# An antibody Fv against a PadR family regulator

The binder covers a surface of helices, strands and loops that mixes acidic side chains with exposed leucines and has a more basic patch to one side. The target is a PadR family transcriptional regulator from Eubacteriales.

Target sequence: MELKLEQQFKKGALEMVLLSLIARQRSYGYELISRLQREGGGLFQETKEGTLYPILYRLEDEGLIESELASDSGRRVKKYYQITDLGLSALTERKSFWQSYKKVIDRLLEDAL

Starting antibody Fv: VH: EVQLQQSGAELVKPGASVKLSCKASGYSYKYHATHWVKQRPGQGLEWIGLIIPYNEKAYYNEKFKTRATLTVDKSSSTAYMQLSSLTSEDSAVYYCARNPRFVPGRLLGVWGTGTTVTVSS VL: QIVLTQSPALMAASPGEKVTITCSVSSSVSTYYLHWYQQKSETSPKPWIYGTSNLVSGVPIRFSGSGSGTSYSLTISSLEAEDAATYYCQQSGSLPYTFGGGTKLEIK

In silico complex, binder last:
Amino acid sequence: MELKLEQQFKKGALEMVLLSLIARQRSYGYELISRLQREGGGLFQETKEGTLYPILYRLEDEGLIESELASDSGRRVKKYYQITDLGLSALTERKSFWQSYKKVIDRLLEDAL
Amino acid sequence: EVQLQQSGAELVKPGASVKLSCKASGYSYKYHATHWVKQRPGQGLEWIGLIIPYNEKAYYNEKFKTRATLTVDKSSSTAYMQLSSLTSEDSAVYYCARNPRFVPGRLLGVWGTGTTVTVSS
Amino acid sequence: QIVLTQSPALMAASPGEKVTITCSVSSSVSTYYLHWYQQKSETSPKPWIYGTSNLVSGVPIRFSGSGSGTSYSLTISSLEAEDAATYYCQQSGSLPYTFGGGTKLEIK
């Protein structure tokens, strides 16, 4: 699996994955990169701010996430993202589609000789 | 500050339908839903579903999906719930609730006072 | 769907006693999305604790919440008469939202 094909698959999934991470708990940009790297099994290790923030802006423009400036116990102010009710409904629909899609694709790719 | 004003008590016959209203006074964030919750006398809370003003889409607990219909009138900031084919099991207080913008964890932070529905034979 | 099971369903305790109410969750839920409500007779539920351990404004400091994964609790360090109510846990991490069955707390 070389660079271009792998990047295409990751791009198709990254928006849904980011929405899912934000849905589990509010988060800020650097934390999202760290969570992707920690939980992604190496798959998202190369994800950077230049890829992440355009997706966050699009999700916010669509009303799927919202952001606010907040400080944790007097620490530096950060831009936190959390999922909206619209975003949760969209994530639920996307996860359902993924499960149906995965099921069909796996069946069609099943070895037959 | 959002306040939720619910319609008055309903006395209805089995097999009939009822339409309950929940009017938001004050700011109502279009990306967050109005939720509906059922409570039978002396019983716990049961989530019925939600409706989102932005796209007018509703999502239901499977237990209610065939009999409950959630709608919203954006011009009046009013959400509605219609229950059809009523039985005595539908005698309950019905609450509407909202998650205000920026409230952590999608807490149902604002509740209406409830509408009592009595289904009598 | 995620099932929340509260224990006990009913309890009575004397003023000054420590009270603990538990909420068992059928599959792991983020602590950020586990909440508690207080409900007194003939009134709507009131938000009480959000995100497992954060007190809603105005809630007395004798209340606390804790837990993670599938096990959560609400504790009253020293019961007062005004604490007589029914307490519900609730999760908002996935649709459908679900509530626990409630714990009715009475004063002896």

Residues are numbered sequentially along each chain, not by an antibody numbering scheme. All structures and binding effects here are model predictions, and experiments might show something different.

## The heavy-chain loops along Gln82 to Leu86

The first design puts methionine in place of heavy-chain Pro104, a CDR-H3 residue that only grazes the target's Gln82. The predicted effect on binding is detrimental. The variant has no reliably modelled pose, so contacts cannot explain the loss, though proline's rigid ring may help hold the loop in shape.

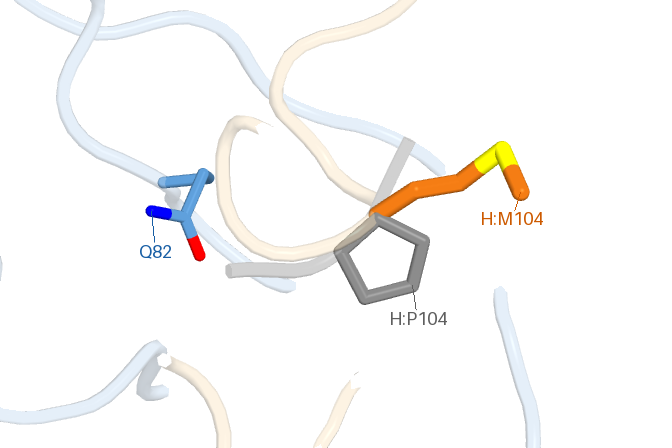
Methionine in place of heavy-chain Pro104 near Gln82, with the old side chain gray, the new one orange and target residues blue. Dashes in these pictures mark polar contacts in a single prediction; the text goes by what most predictions agree on, which may be fewer bonds.

Two heavy-chain mutations come together next: glutamine in place of His32 in CDR-H1, and tyrosine in place of Ile52 in CDR-H2. His32 rests against the target's Thr84 and Asp85, and Ile52 against its Leu86. The resulting complex is predicted to be far looser than with the starting design. No dependable pose emerges, and this design alone cannot say which mutation is responsible.

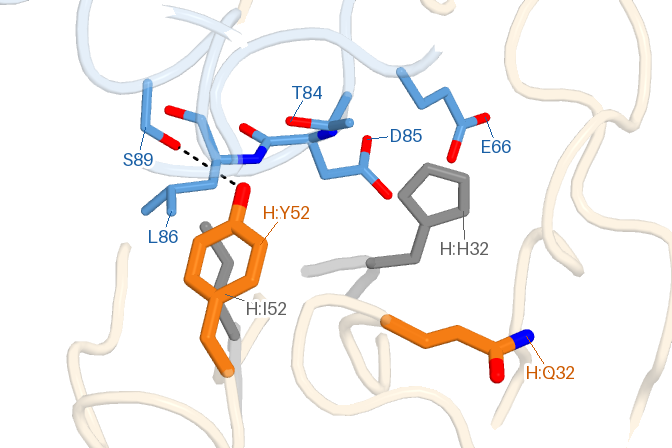
Glutamine at heavy-chain 32 and tyrosine at 52, with the target's Glu66, Thr84, Asp85, Leu86 and Ser89.

Heavy-chain Ala33 in CDR-H1 touches the target's Asp85 and hydrogen-bonds to it through the backbone. With glycine in its place, the mutant is expected to bind more avidly than the starting design, and it becomes the best design so far. The backbone bond stays, while heavy-chain His35 gains a hydrogen bond to Asp85 and heavy-chain Leu50 settles against it. Removing the methyl group probably lets the aspartate sit deeper among the loops.

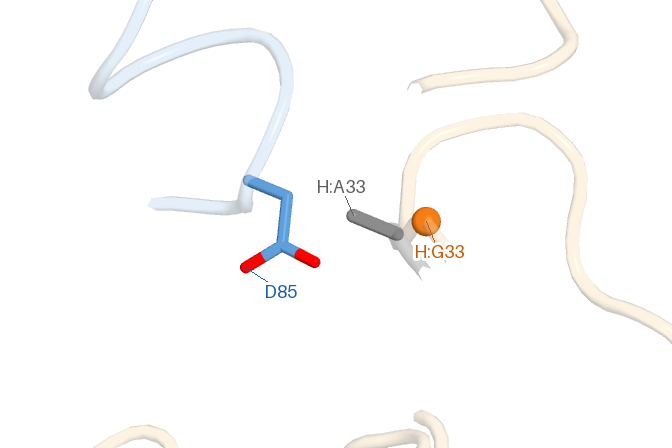
Glycine in place of heavy-chain Ala33, beside the target's Asp85.

## The light-chain edge and the pocket around Asp85

In CDR-L1, aspartate goes in place of light-chain Tyr33, which hydrogen-bonds to the backbone of the target's Ala23 and lies against Ala23, Arg24 and Gln25. Predicted binding holds, and the tyrosine is kept. Aspartate barely reaches Ala23 and Arg24. Either the ring's contacts contribute little, or a negative charge near the arginine offsets their loss.

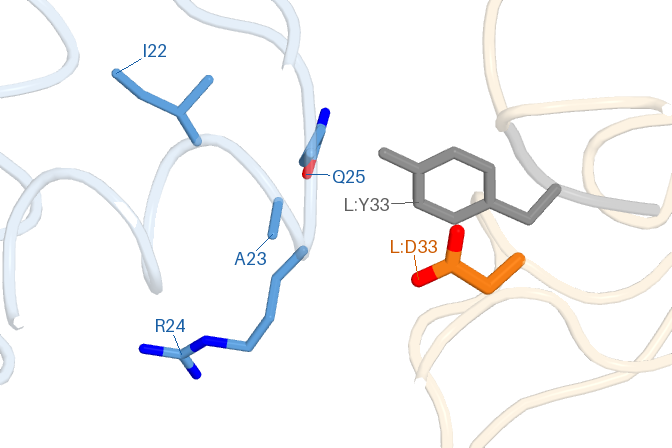
Aspartate in place of light-chain Tyr33, with the target's Ile22, Ala23, Arg24 and Gln25.

Another design has alanine in place of heavy-chain Ile52, which now contacts both Asp85 and Leu86 of the target. After this mutation, the computed affinity is lower, so isoleucine stays. Alanine still touches Leu86 but loses Asp85. Heavy-chain Asn55 gains contact with Leu86, and heavy-chain Arg106 bonds to the backbone of the target's Ala23, yet these apparently cannot make up for the missing hydrophobic bulk.

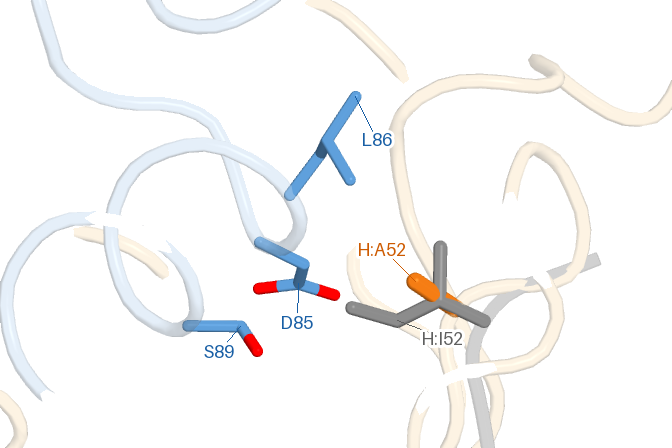
Alanine in place of heavy-chain Ile52, with the target's Asp85, Leu86 and Ser89.

Histidine is then tried in place of heavy-chain Gly33, whose backbone bonds to the target's Asp85. The prediction is strongly detrimental, and glycine is retained. The model finds no trustworthy pose. If even alanine is a tight fit here, an imidazole ring would plausibly crowd the aspartate out.

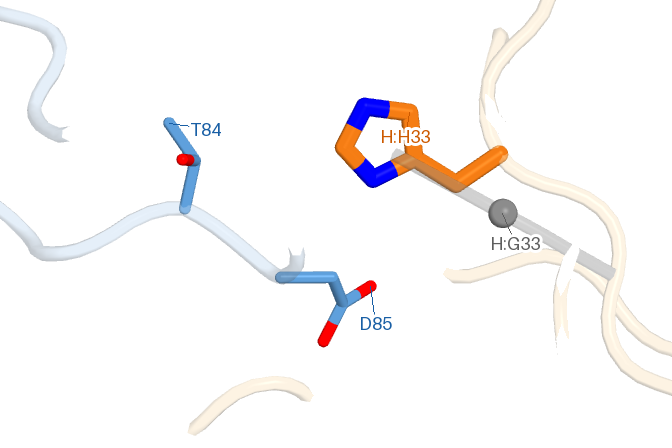
Histidine in place of heavy-chain Gly33, with the target's Thr84 and Asp85.

Light-chain Tyr32 in CDR-L1 lies against the target's Gln25 and Arg26 and hydrogen-bonds to its Gln82. With glutamate in its place, the modelled complex is likely tighter than with the best design so far, and the mutation is carried forward. Glutamate keeps both packing contacts and trades the Gln82 bond for one to the backbone of Arg26. Its charge may suit a patch containing Arg24 and Arg26, although no salt bridge appears.

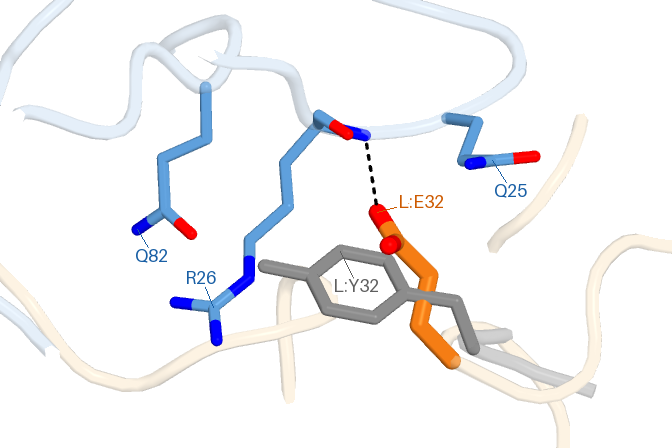
Glutamate in place of light-chain Tyr32, with the target's Gln25, Arg26 and Gln82.

## The Glu66 strand and CDR-H1

In CDR-H3, tyrosine goes in place of heavy-chain Phe102, which lies along the target's Glu66, Ser67 and Glu68 and bonds to Glu66 through its backbone. The mutant is expected to bind about as well as the best design so far, and is not adopted. Tyrosine keeps the backbone bond but packs only against Glu68, while heavy-chain Lys57 gains contact with the target's Glu93. The backbone bond, available to either residue, may matter more than the ring's exact contacts.

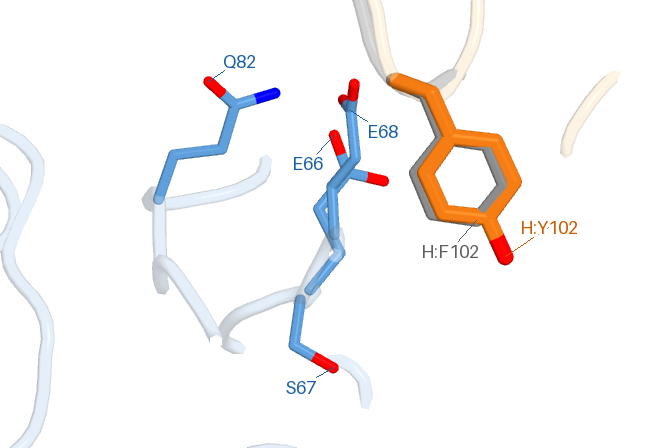
Tyrosine in place of heavy-chain Phe102, with the target's Glu66, Ser67, Glu68 and Gln82.

Glutamine in place of heavy-chain His32, which touches the target's Thr84 and Asp85, is now tested alone. Computed binding is essentially unchanged, and histidine stays. Glutamine keeps both contacts and adds a hydrogen bond to the Asp85 backbone, while heavy-chain Arg101 gains a salt bridge to the target's Glu66. These additions bring no evident benefit. The tolerance for glutamine points to Tyr52 as the likelier problem in the earlier pair, though the background has since changed.

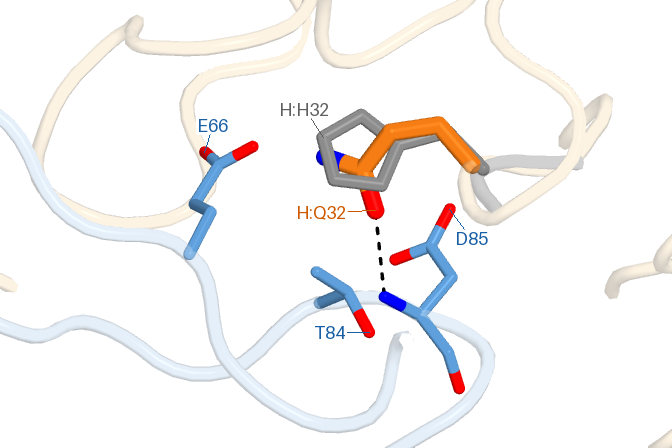
Glutamine in place of heavy-chain His32, with the target's Glu66, Thr84 and Asp85.

Next door, heavy-chain Tyr31 covers the target's Gly63, Thr84 and Leu86, and makes a backbone-to-backbone hydrogen bond with Leu86. With glycine in its place, the predicted affinity is higher, making this the best design so far. Gly31 pairs with the backbones of both Asp85 and Leu86. Heavy-chain Tyr29 now reaches the target's Thr84, and heavy-chain Lys30 touches its Glu62 and bonds to its Asp61 backbone. Heavy-chain His32 and Phe102 lose their packing against Asp85 and Glu66, respectively. Shedding the ring seems to let CDR-H1 lie closer to the target.

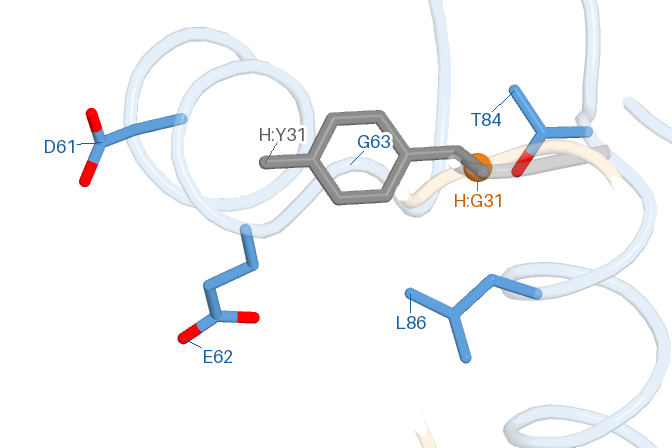
Glycine in place of heavy-chain Tyr31, with the target's Asp61, Glu62, Gly63, Thr84 and Leu86.

## The helix from Asp85 to Glu93

Histidine goes in place of heavy-chain Ile52, which sits against the target's Asp85 and Leu86. The computed effect is detrimental, and isoleucine remains. Histidine keeps both contacts and adds packing and a hydrogen bond with the target's Ser89, while light-chain Leu95 gains contact with its Leu88. However, heavy-chain Asn55 loses Leu86 and Ser89, and heavy-chain Lys57 stops packing against Glu93. Taken with alanine and tyrosine, this suggests a site suited to a medium aliphatic side chain, where a ring disturbs its neighbours.

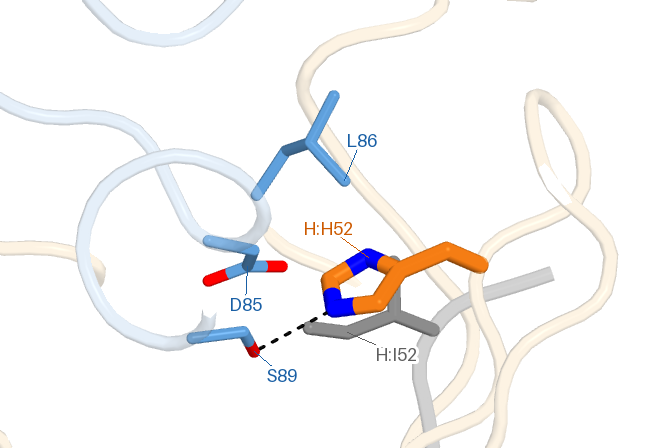
Histidine in place of heavy-chain Ile52, with the target's Asp85, Leu86 and Ser89.

Heavy-chain Asn55 in CDR-H2 touches the target's Leu86 and hydrogen-bonds to its Ser89. With tyrosine in its place, the complex is predicted to be looser than with the best design so far, so asparagine is kept. Tyrosine retains Leu86 but bonds to the target's Glu62 backbone instead of Ser89. In the heavy chain, His32 and Phe102 gain contacts on the Glu66 strand, while Tyr59 loses its bond to Ser89, and Tyr29 and Lys57 lose packing against Thr84 and Glu93. The larger side chain may shift the binder off the helix.

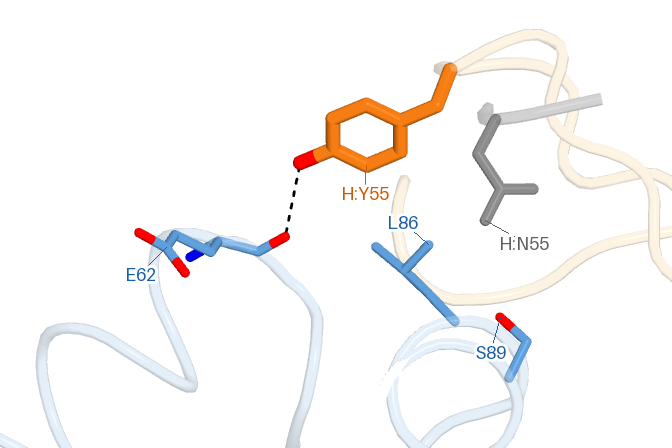
Tyrosine in place of heavy-chain Asn55, with the target's Glu62, Leu86 and Ser89.

Asparagine is tried in place of heavy-chain Gly33, the backbone partner of the target's Asp85. This mutant is expected to bind far less avidly than the best design so far, and is set aside. It yields no credible pose, but the trend from glycine through alanine to asparagine and histidine suggests there is little room for any side chain.

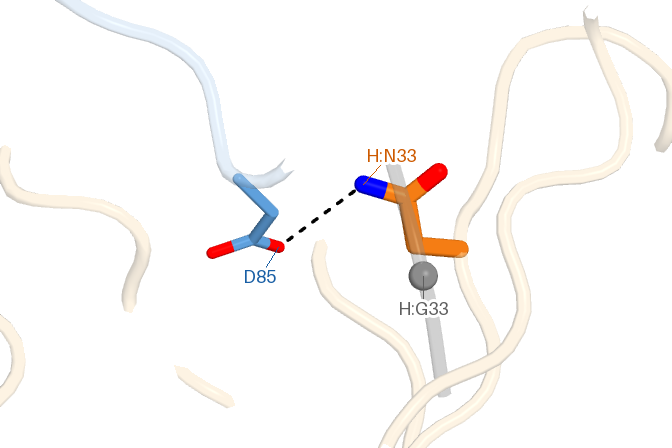
Asparagine in place of heavy-chain Gly33, beside the target's Asp85.

In CDR-H3, arginine in place of heavy-chain Asn99 is paired with tyrosine in place of heavy-chain Phe102. Asn99 hydrogen-bonds to the target's Asp85, and the Phe102 backbone to its Glu66. Predicted binding improves, and both mutations are kept. Arg99 forms a salt bridge with Asp85, touches Thr84 and bonds to the Ile83 backbone, while Tyr102 preserves the Glu66 bond. At the target's Ala23, heavy-chain Arg106 gains a hydrogen bond to the backbone and light-chain Tyr33 loses packing. Since Tyr102 alone made little difference in an earlier background, the charge and reach of arginine probably supply the gain.

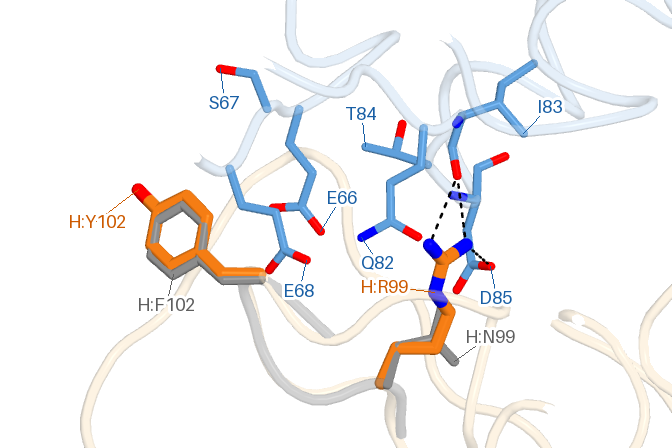
Arginine at heavy-chain 99 and tyrosine at 102, with the target's Glu66 to Glu68 and Gln82 to Asp85.

## The whole interface

The best design overall carries heavy-chain Gly31, Gly33, Arg99 and Tyr102, plus light-chain Glu32. Its interface is modelled with confidence, and it is predicted to bind far better than the starting design.

Final sequence: VH: EVQLQQSGAELVKPGASVKLSCKASGYSYKGHGTHWVKQRPGQGLEWIGLIIPYNEKAYYNEKFKTRATLTVDKSSSTAYMQLSSLTSEDSAVYYCARRPRYVPGRLLGVWGTGTTVTVSS VL: QIVLTQSPALMAASPGEKVTITCSVSSSVSTEYLHWYQQKSETSPKPWIYGTSNLVSGVPIRFSGSGSGTSYSLTISSLEAEDAATYYCQQSGSLPYTFGGGTKLEIK

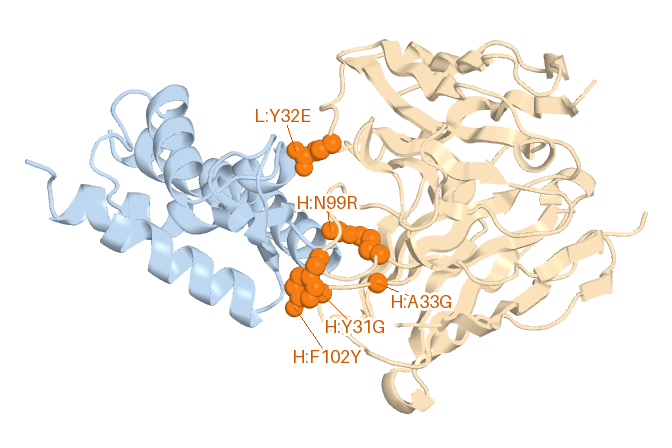
The final complex, with the target pale blue, the binder pale orange and the side chains that differ from the start as orange spheres.

The predictions favor a binder built around the target's Asp85 and Leu86. In the heavy chain, that means glycines at 31 and 33 for close backbone contact, His35 and a long cationic side chain at 99 for the aspartate, and a medium aliphatic residue at 52 against the leucine. Heavy-chain Asn55 and Tyr59 supply hydrogen bonds to the target's Ser89, while Lys57 and Arg101 pair with its Glu93 and Glu66. Heavy-chain 102 accepts phenylalanine or tyrosine, and glutamate is preferred to tyrosine at light-chain 32, beside the target's Arg26.

In the heavy chain, the predictions argue against any side chain at 33, alanine or a ring at 52, tyrosine at 55, and methionine in place of Pro104. They also discourage adding a hydrogen bond at the expense of the neighbouring contacts along the target's helix.